User: The target is a flavodoxin domain-containing protein from Opitutae.

Target sequence: MSAPVLVLYATASGNAETLAHATAERLQSCGIATQVANVADFPAPCLTEAGVALIIASTWGEGEPPPDAVEFCAALADPDRLRLDGLAYAVLALGSSSYRDFCGCGRRIDEQLARCGARRLLLRVECDTKFKAAFETWLGQVVDVLESRR

Starting minibinder: DLERYLRKSYERLRRYYERGDRGRVERLAEALRRHFAFLLEEGVESELLRRLAGIEDAEEFYEVFRSYMER

Modelled complex:
């Protein structure tokens, strides 16, 4: 009866999608049911039905969300219209420190989820272009937290 | 990879357009225009990107995109 852990991604180059699938695979190996989706195909109000969401978000240019994430981010921008008090979440933010607003998309999603009433499972992790080690650390922390909640 | 991105982006824009969701058409077209301009600055070579990055009007953006993707 418990809802699956949502593993949502917002990707510009495909890296966030790859990491989302790797996250889901690791959780499934631990007996944790998951659902992977591009945020473009996941209406943000459906988060009201979720217990846990893991969000992997890329940034491009001057801190811009991927075009696929525009509607998802817009829906989160109004906490009076969307309350997520039952949601727990963690954000992995991808970016490049070569740009002025490092990891801006993931940072804004994190802040917007909190304003909508969602509770952080972990502090947001921000990854530069060499993201593999930070991702593995974040994923280990996610697994630890989710297993402690069972 | 570029071709997959363009196909997916076009199909989403078309769905919004066909159901009359003008607000989403305008927002997605603007986001795509800006991302296409960014890709050109990063060295991606594409005539379609050059055409679309220069179109600020969302209806014109959609029609040009459609003409390339559905020819």
């Amino acid at each position: 009866m418990s809802a699956p852990v949502l593993v949502l991604y917002a990707t510009a180059s495909g890296n966030a999608e790859t990491l989302a699938h790797a996250t889901a695979e690791r959780l499934q190996s631990c007996g944790i049911a998951t659902q992977v989706a591009n945020v473009a195909d996941f209406p943000a109000p459906c988060l009201t039905e979720a217990g846990v969401a893991l969000i992997i978000a890329s940034t491009w240019g001057e801190g811009e969300p991927p075009p696929d994430a525009v509607e998802f981010c817009a829906a989160l921008a109004d906490p009076d219209r969307l309350r997520l008090d039952g949601l727990a979440y963690a954000v992995l933010a991808l970016g490049s420190s070569s740009y002025r607003d490092f990891c801006g998309c993931g940072r804004r999603i994190d802040e917007q989820l909190a304003r909508c009433g969602a509770r952080r499972l972990l502090l947001r992790v921000e990854c530069d272009t060499k993201f593999k080690a930070a991702f593995e650390t974040w994923l280990g922390q996610v697994v630890d937290v989710l297993e402690s909640r069972r | 990879d570029l071709e997959r991105y363009l196909r997916k982006s076009y199909e989403r824009l078309r769905r919004y357009y066909e159901r009359g969701d003008r607000g989403r058409v305008e927002r997605l077209a603007e986001a795509l225009r800006r991302h296409f301009a960014f890709l050109l600055e990063e060295g991606v070579e594409s005539e379609l990107l050059r055409r679309l990055a220069g179109i600020e009007d969302a209806e014109e953006f959609y029609e040009v995109f459609r003409s390339y993707m559905e020819r």

Advisor: However plausible they seem, the structures and binding effects described here are predictions, not measurements.

User: The first step is p.Arg12Met. Binder Arg12, on helix 1, rests against target Ala40 and forms a salt bridge with target Asp68. What happens?

Advisor: The mutation is predicted to be strongly deleterious, so the starting design remains the incumbent. No reliable binding pose emerges. Methionine keeps a long side chain but has no charge, which suggests that the pairing with Asp68 matters.

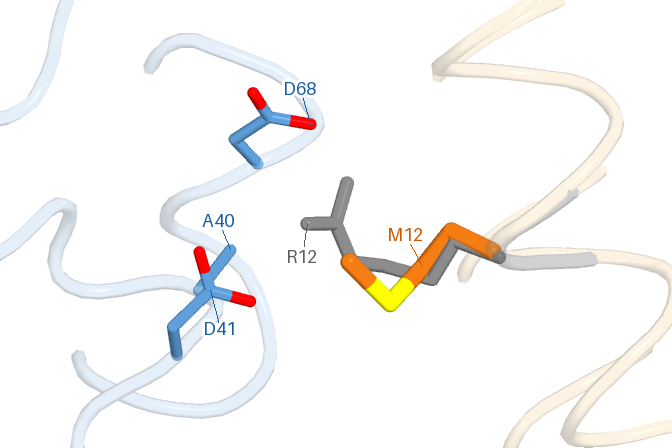
p.Arg12Met overlaid on the incumbent's pose, with the old side chain in gray, the new one in orange, and target Ala40, Asp41 and Asp68 in blue. Each close-up shows one of several predicted models, with close polar atoms joined by dashes; some don't hold up in repeat predictions, and the text doesn't count them.

User: What about p.Phe38Tyr? Binder Phe38, on helix 2, lies against the target's loop residues Trp60, Gly61 and Tyr99.

Advisor: The modelled interaction gets weaker, and Phe38 stays. The binder's placement becomes uncertain. Tyrosine adds only a hydroxyl, which may be hard to bury here without a hydrogen-bonding partner.

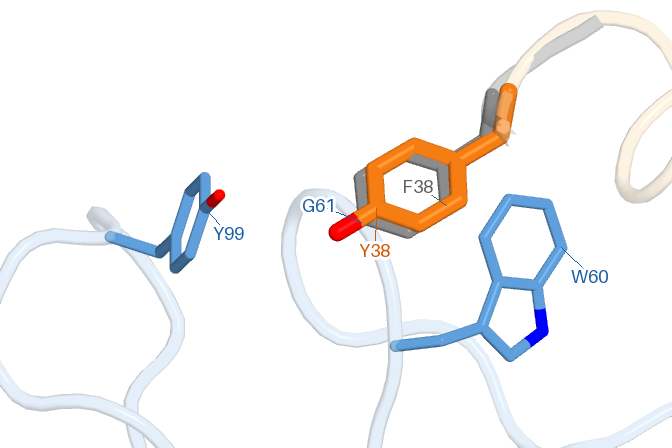
p.Phe38Tyr beside target Trp60, Gly61 and Tyr99.

User: Binder Tyr5, on helix 1, only grazes target Pro67. How does p.Tyr5Leu fare?

Advisor: It is computed to be highly unfavorable and is dropped. The variant has no dependable pose. So slight a contact does not explain the loss, though the ring might help support the binder's own helices.

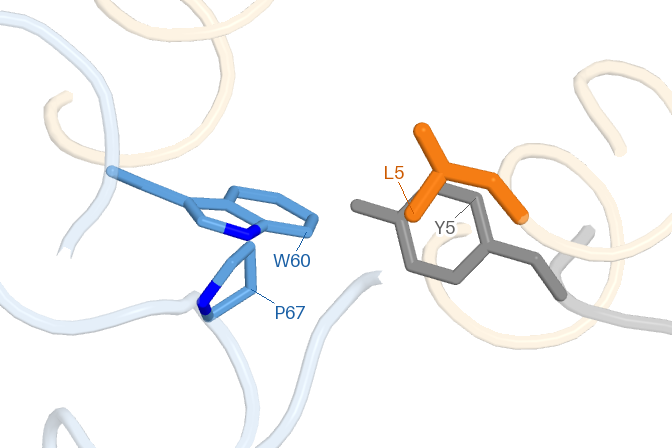
p.Tyr5Leu with target Trp60 and Pro67.

User: Next is p.Arg27His, on helix 2, where binder Arg27 makes a salt bridge to Glu71 on a target helix.

Advisor: The modelled interaction gets much weaker, so Arg27 is kept. No convincing complex is predicted. Histidine is shorter and mostly uncharged at neutral pH, so it probably cannot maintain the bridge.

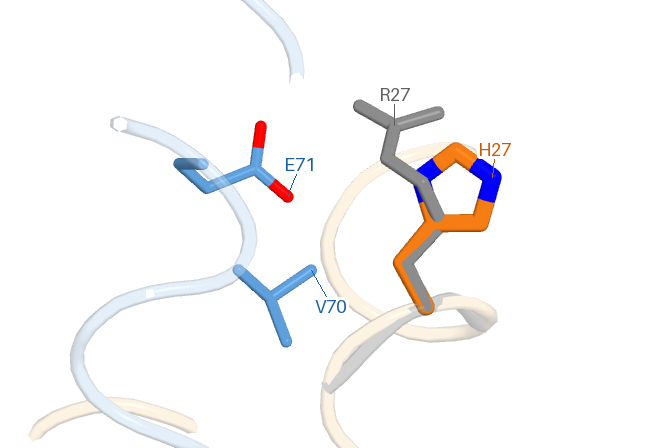
p.Arg27His overlaid on the incumbent's pose, near target Val70 and Glu71.

User: Binder Leu32, also on helix 2, sits against target Pro67. What does p.Leu32Arg do?

Advisor: It is predicted to be strongly deleterious and is discarded. The binder cannot be placed with any certainty. A long, charged side chain is likely a poor match for the nonpolar proline ring.

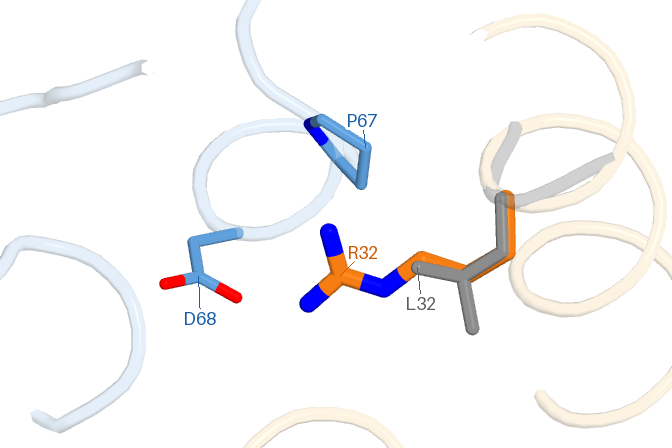
p.Leu32Arg overlaid on the incumbent's pose, near target Pro67 and Asp68.

User: And p.Leu32Val, at that same contact with target Pro67?

Advisor: This too is computed to be highly unfavorable, and Leu32 stays. Again the pose is unresolved. Valine is nonpolar but shorter, and less suited to a helix. Together, the two mutations suggest that leucine's shape matters as well as its hydrophobicity.

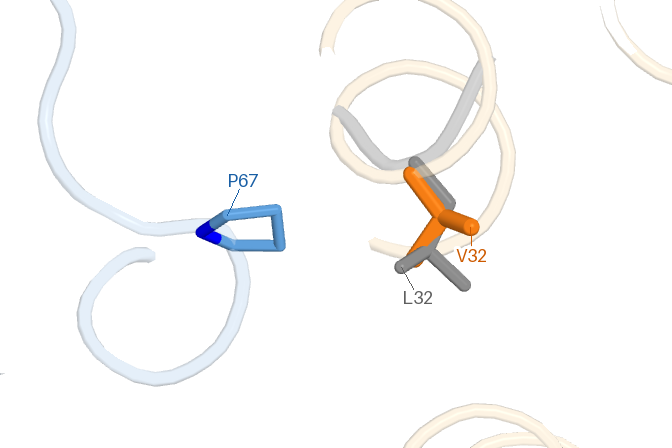
p.Leu32Val overlaid on the incumbent's pose, near target Pro67.

User: Binder Ala31, on helix 2, also touches target Pro67. What comes of p.Ala31Leu?

Advisor: The modelled interaction becomes far weaker, leaving the incumbent in place. There is no trustworthy pose to inspect, but a larger side chain could hold the helix away from the target.

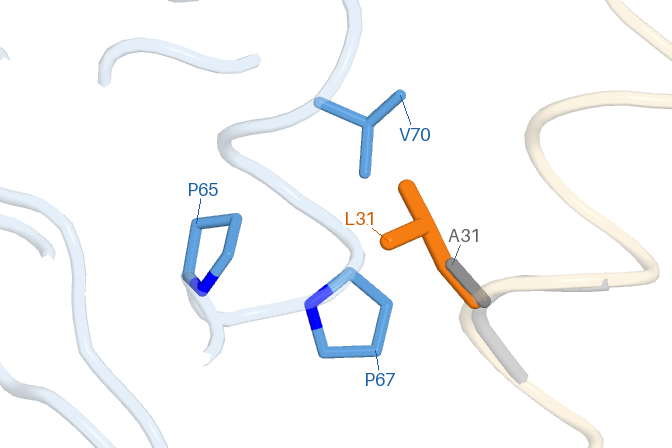
p.Ala31Leu overlaid on the incumbent's pose, near target Pro65, Pro67 and Val70.

User: Binder Arg24, early in helix 2, leans on target Glu71 and forms a salt bridge with it. How about p.Arg24Asn?

Advisor: It is predicted to be strongly deleterious, so Arg24 remains. No clear binding arrangement appears. Asparagine lacks arginine's charge and reach and is a poorer helix former, and any of these differences could contribute.

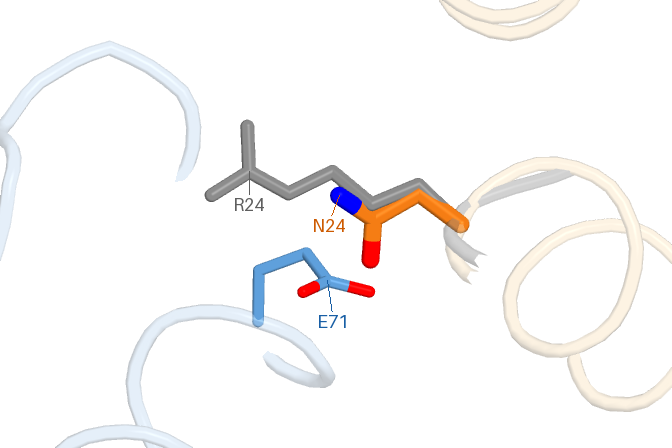
p.Arg24Asn overlaid on the incumbent's pose, near target Glu71.

User: The next step returns to binder Arg12, the partner of target Ala40 and Asp68, with p.Arg12Pro.

Advisor: The mutation is computed to be highly unfavorable and is set aside. As with methionine, the pose is uncertain, and the missing charge is a plausible shared cause. Proline may also distort helix 1, since it cannot donate a backbone hydrogen bond.

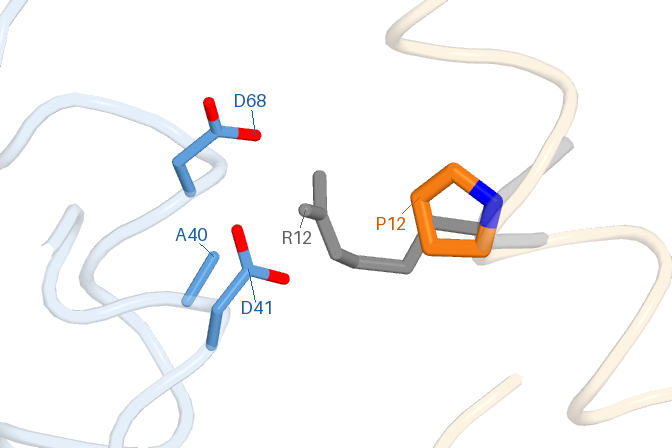
p.Arg12Pro overlaid on the incumbent's pose, near target Ala40, Asp41 and Asp68.

User: Binder His35, on helix 2, nestles against target Trp60 and Pro67. What is the effect of p.His35Leu?

Advisor: It is predicted to be neutral, and the incumbent keeps His35. Leucine touches the same target residues, so this position seems to depend more on fit than on histidine's polar atoms.

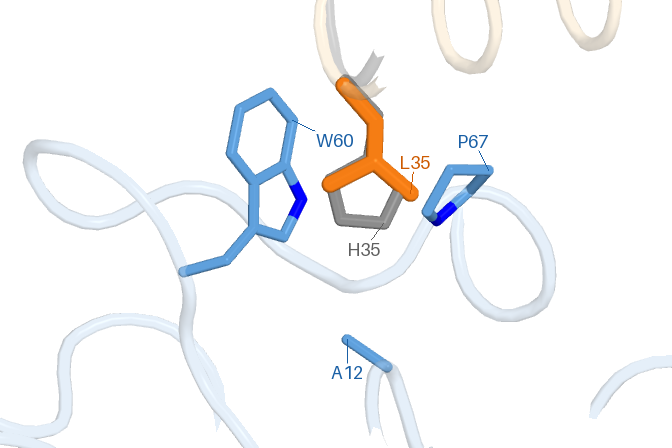
p.His35Leu with target Ala12, Trp60 and Pro67.

User: What about p.Leu28Tyr? Binder Leu28 is another helix 2 residue in contact with target Pro67.

Advisor: It is predicted to be beneficial, and this variant becomes the incumbent. Tyr28 keeps the Pro67 contact and adds a hydrogen bond to target Asp68. The salt bridge from binder Arg24 to target Glu71 disappears, so that bridge appears dispensable here. The gain probably comes from a ring that covers the proline while its hydroxyl reaches the neighboring carboxylate.

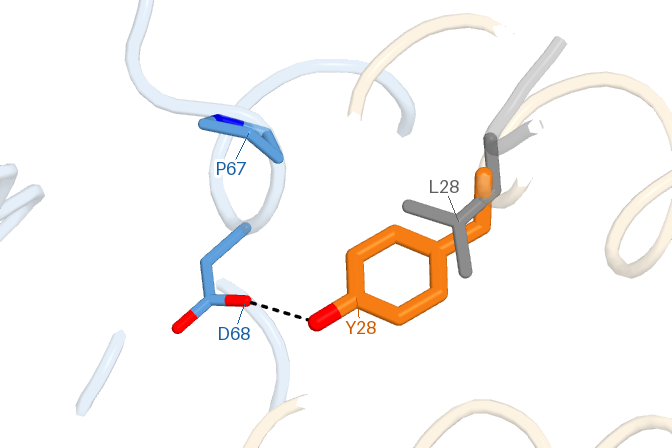
p.Leu28Tyr beside target Pro67 and Asp68.

User: With Tyr28 in place, p.Ala31Ile changes the binder alanine that meets target Pro67. What follows?

Advisor: The modelled interaction gets much weaker, and Ala31 is retained. The complex is no longer well defined. As with leucine, the likely problem is too much bulk where the two proteins come close.

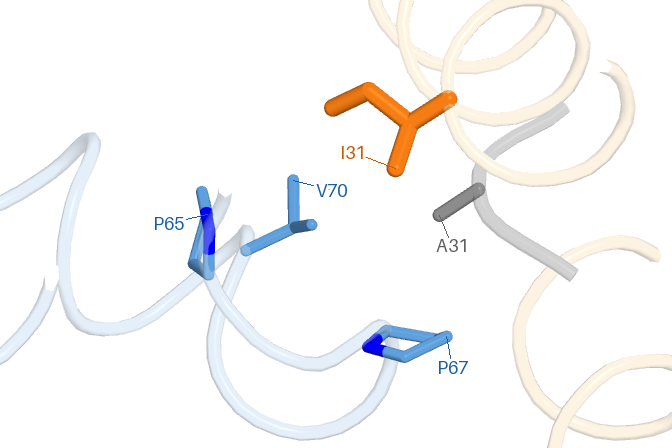
p.Ala31Ile with target Pro65, Pro67 and Val70.

User: Binder Tyr68, on helix 4, has no consistent contact with the target. How does p.Tyr68His do?

Advisor: It is computed to be neutral, so the incumbent stands. Histidine makes no lasting contact either, which fits a position outside the interface.

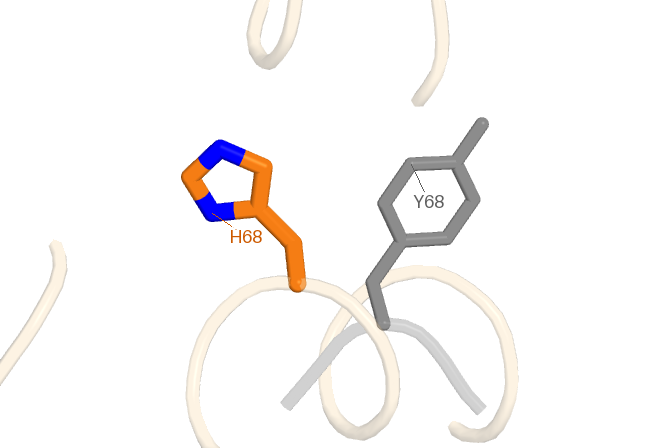
p.Tyr68His, with no target residue near enough to draw.

User: Back at binder His35, which touches target Trp60 and Pro67, what does p.His35Trp give?

Advisor: It is predicted to be deleterious and is not kept. Tryptophan retains both contacts and also reaches target Ala12. Since leucine is tolerated, the larger ring system may be straining the fit, even as it touches more of the target.

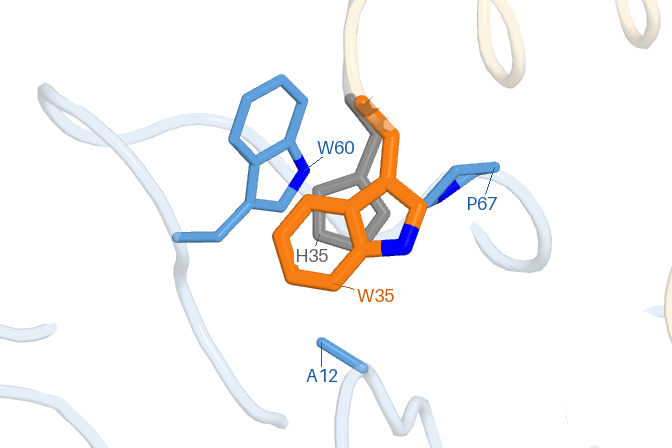
p.His35Trp beside target Ala12, Trp60 and Pro67.

User: Next, p.Phe38Met replaces the binder ring that lies against target Trp60, Gly61 and Tyr99.

Advisor: This is computed to be highly unfavorable, so Phe38 stays. Methionine touches target Gly61 and Glu64 but loses Trp60 and Tyr99. Elsewhere, a salt bridge from binder Arg4 to target Glu17 is lost. Taken with the tyrosine result, this suggests that the site prefers a flat aromatic ring with no polar tip.

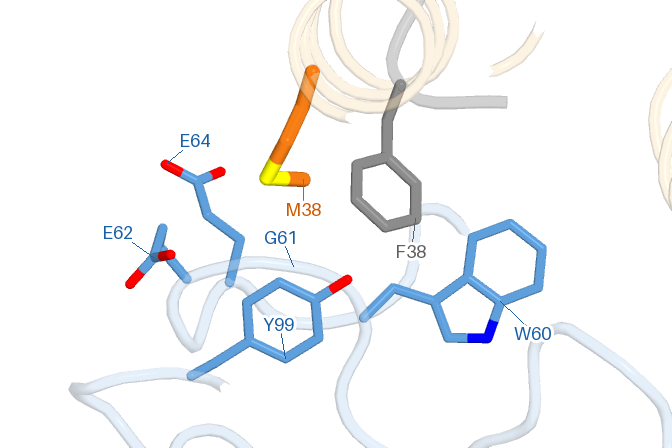
p.Phe38Met with target Trp60, Gly61, Glu62, Glu64 and Tyr99.

User: Binder Arg19, on helix 1, makes no persistent contact with the target. What happens with p.Arg19Ala?

Advisor: The modelled interaction gets stronger, and Ala19 joins Tyr28 in the incumbent. Alanine does not engage the target either, so the contacts do not explain the gain. An effect on the binder's own helix or charge balance is possible.

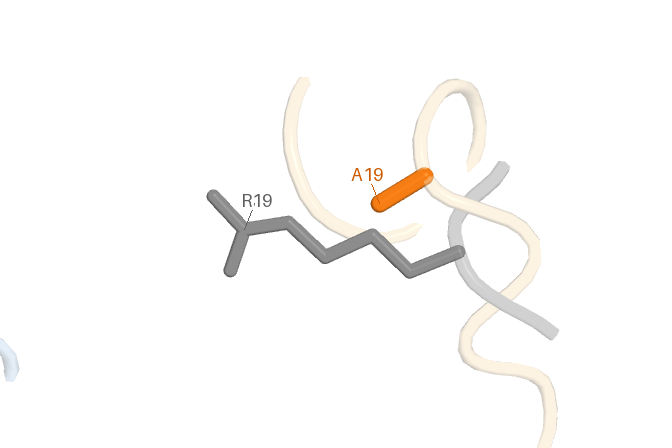
p.Arg19Ala, with no target residue close enough to show.

User: And p.Arg22Glu? Binder Arg22, on helix 2, also lacks a regular partner on the target.

Advisor: It is predicted to be neutral and is not carried forward. Glutamate finds no steady partner, so the charge at this position seems to matter little.

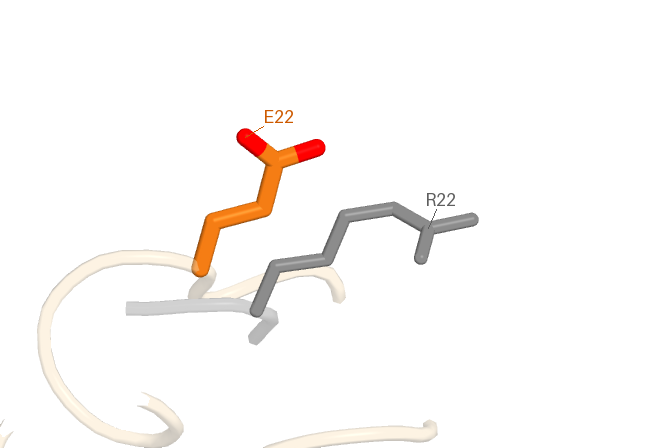
p.Arg22Glu, with no target residue within drawing distance.

User: What does p.Ala31Phe do where binder Ala31 meets target Pro67?

Advisor: It is predicted to be strongly deleterious, and alanine stays. No credible pose is found. Leucine, isoleucine and phenylalanine differ in shape yet fare alike, which points to a lack of room.

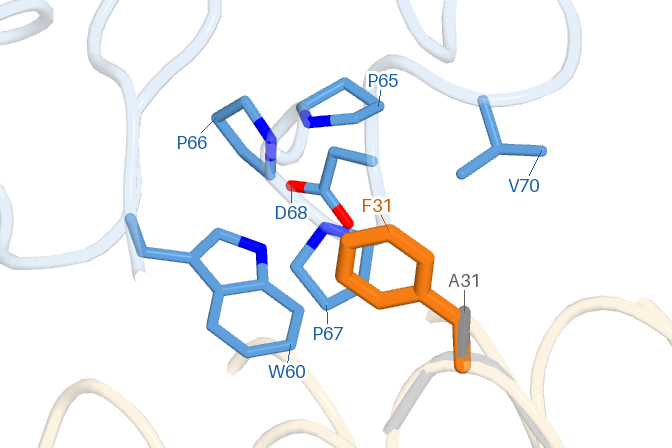
p.Ala31Phe overlaid on the incumbent's pose, near target Trp60, Pro65, Pro66, Pro67, Asp68 and Val70.

User: Binder Arg34, on helix 2, forms a salt bridge with Glu64 in a target loop. How does p.Arg34Glu fare?

Advisor: The modelled interaction gets far weaker, so Arg34 is kept. The bridge is gone, and Glu34 only brushes target Trp60. The charge reversal probably turns attraction to Glu64 into repulsion.

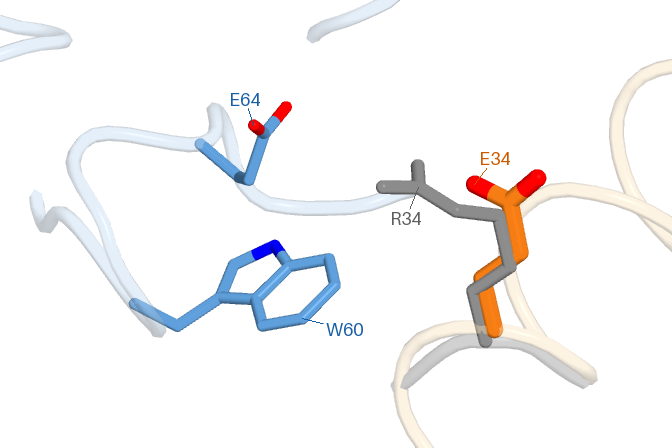
p.Arg34Glu beside target Trp60 and Glu64.

User: Which design comes out best overall?

Advisor: It is the incumbent carrying p.Arg19Ala/p.Leu28Tyr. It is computed to be far more favorable than the starting design, and its interface is predicted with confidence.

Final sequence: DLERYLRKSYERLRRYYEAGDRGRVERYAEALRRHFAFLLEEGVESELLRRLAGIEDAEEFYEVFRSYMER

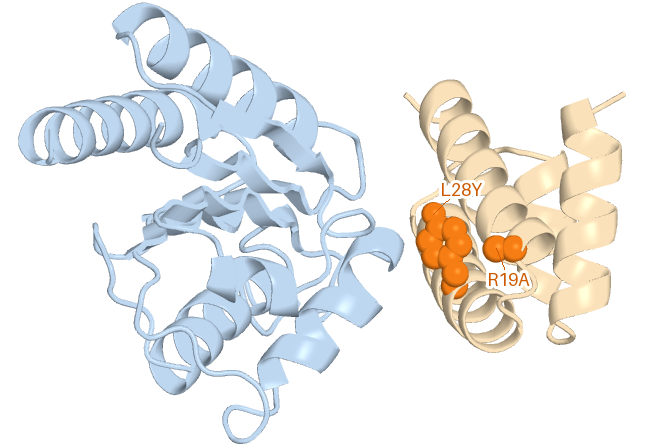
The whole final complex, with the target in pale blue, the binder in pale orange, and the side chains changed by p.Arg19Ala/p.Leu28Tyr as orange spheres.

User: What does this target want from a binder?

Advisor: The predictions favor a closely fitted helix 2 lying across target Pro67 and Trp60. On the binder, that means a small alanine at 31, leucine at 32, a medium-sized histidine or leucine at 35, and phenylalanine at 38 against target Trp60, Gly61 and Tyr99. At 28 they favor tyrosine, which both covers target Pro67 and hydrogen-bonds to target Asp68.

Around this center, they favor positive side chains facing the target's acidic residues. Binder Arg12 pairs with target Asp41 and Asp68, binder Arg27 with target Glu71, and binder Arg34 with target Glu64. The final model also links binder Lys8, Arg15 and Glu42 to target Glu17, Asp41 and Tyr99, respectively, though no step tests those positions. Binder Tyr5, Ala19 and Arg24 are preferred over the alternatives seen, for reasons the final contacts leave open.

The changes to avoid in the binder, according to the predictions, are added bulk at 31, arginine or valine at 32, tryptophan at 35, tyrosine or methionine at 38, and loss of the positive charge at 12, 27 or 34.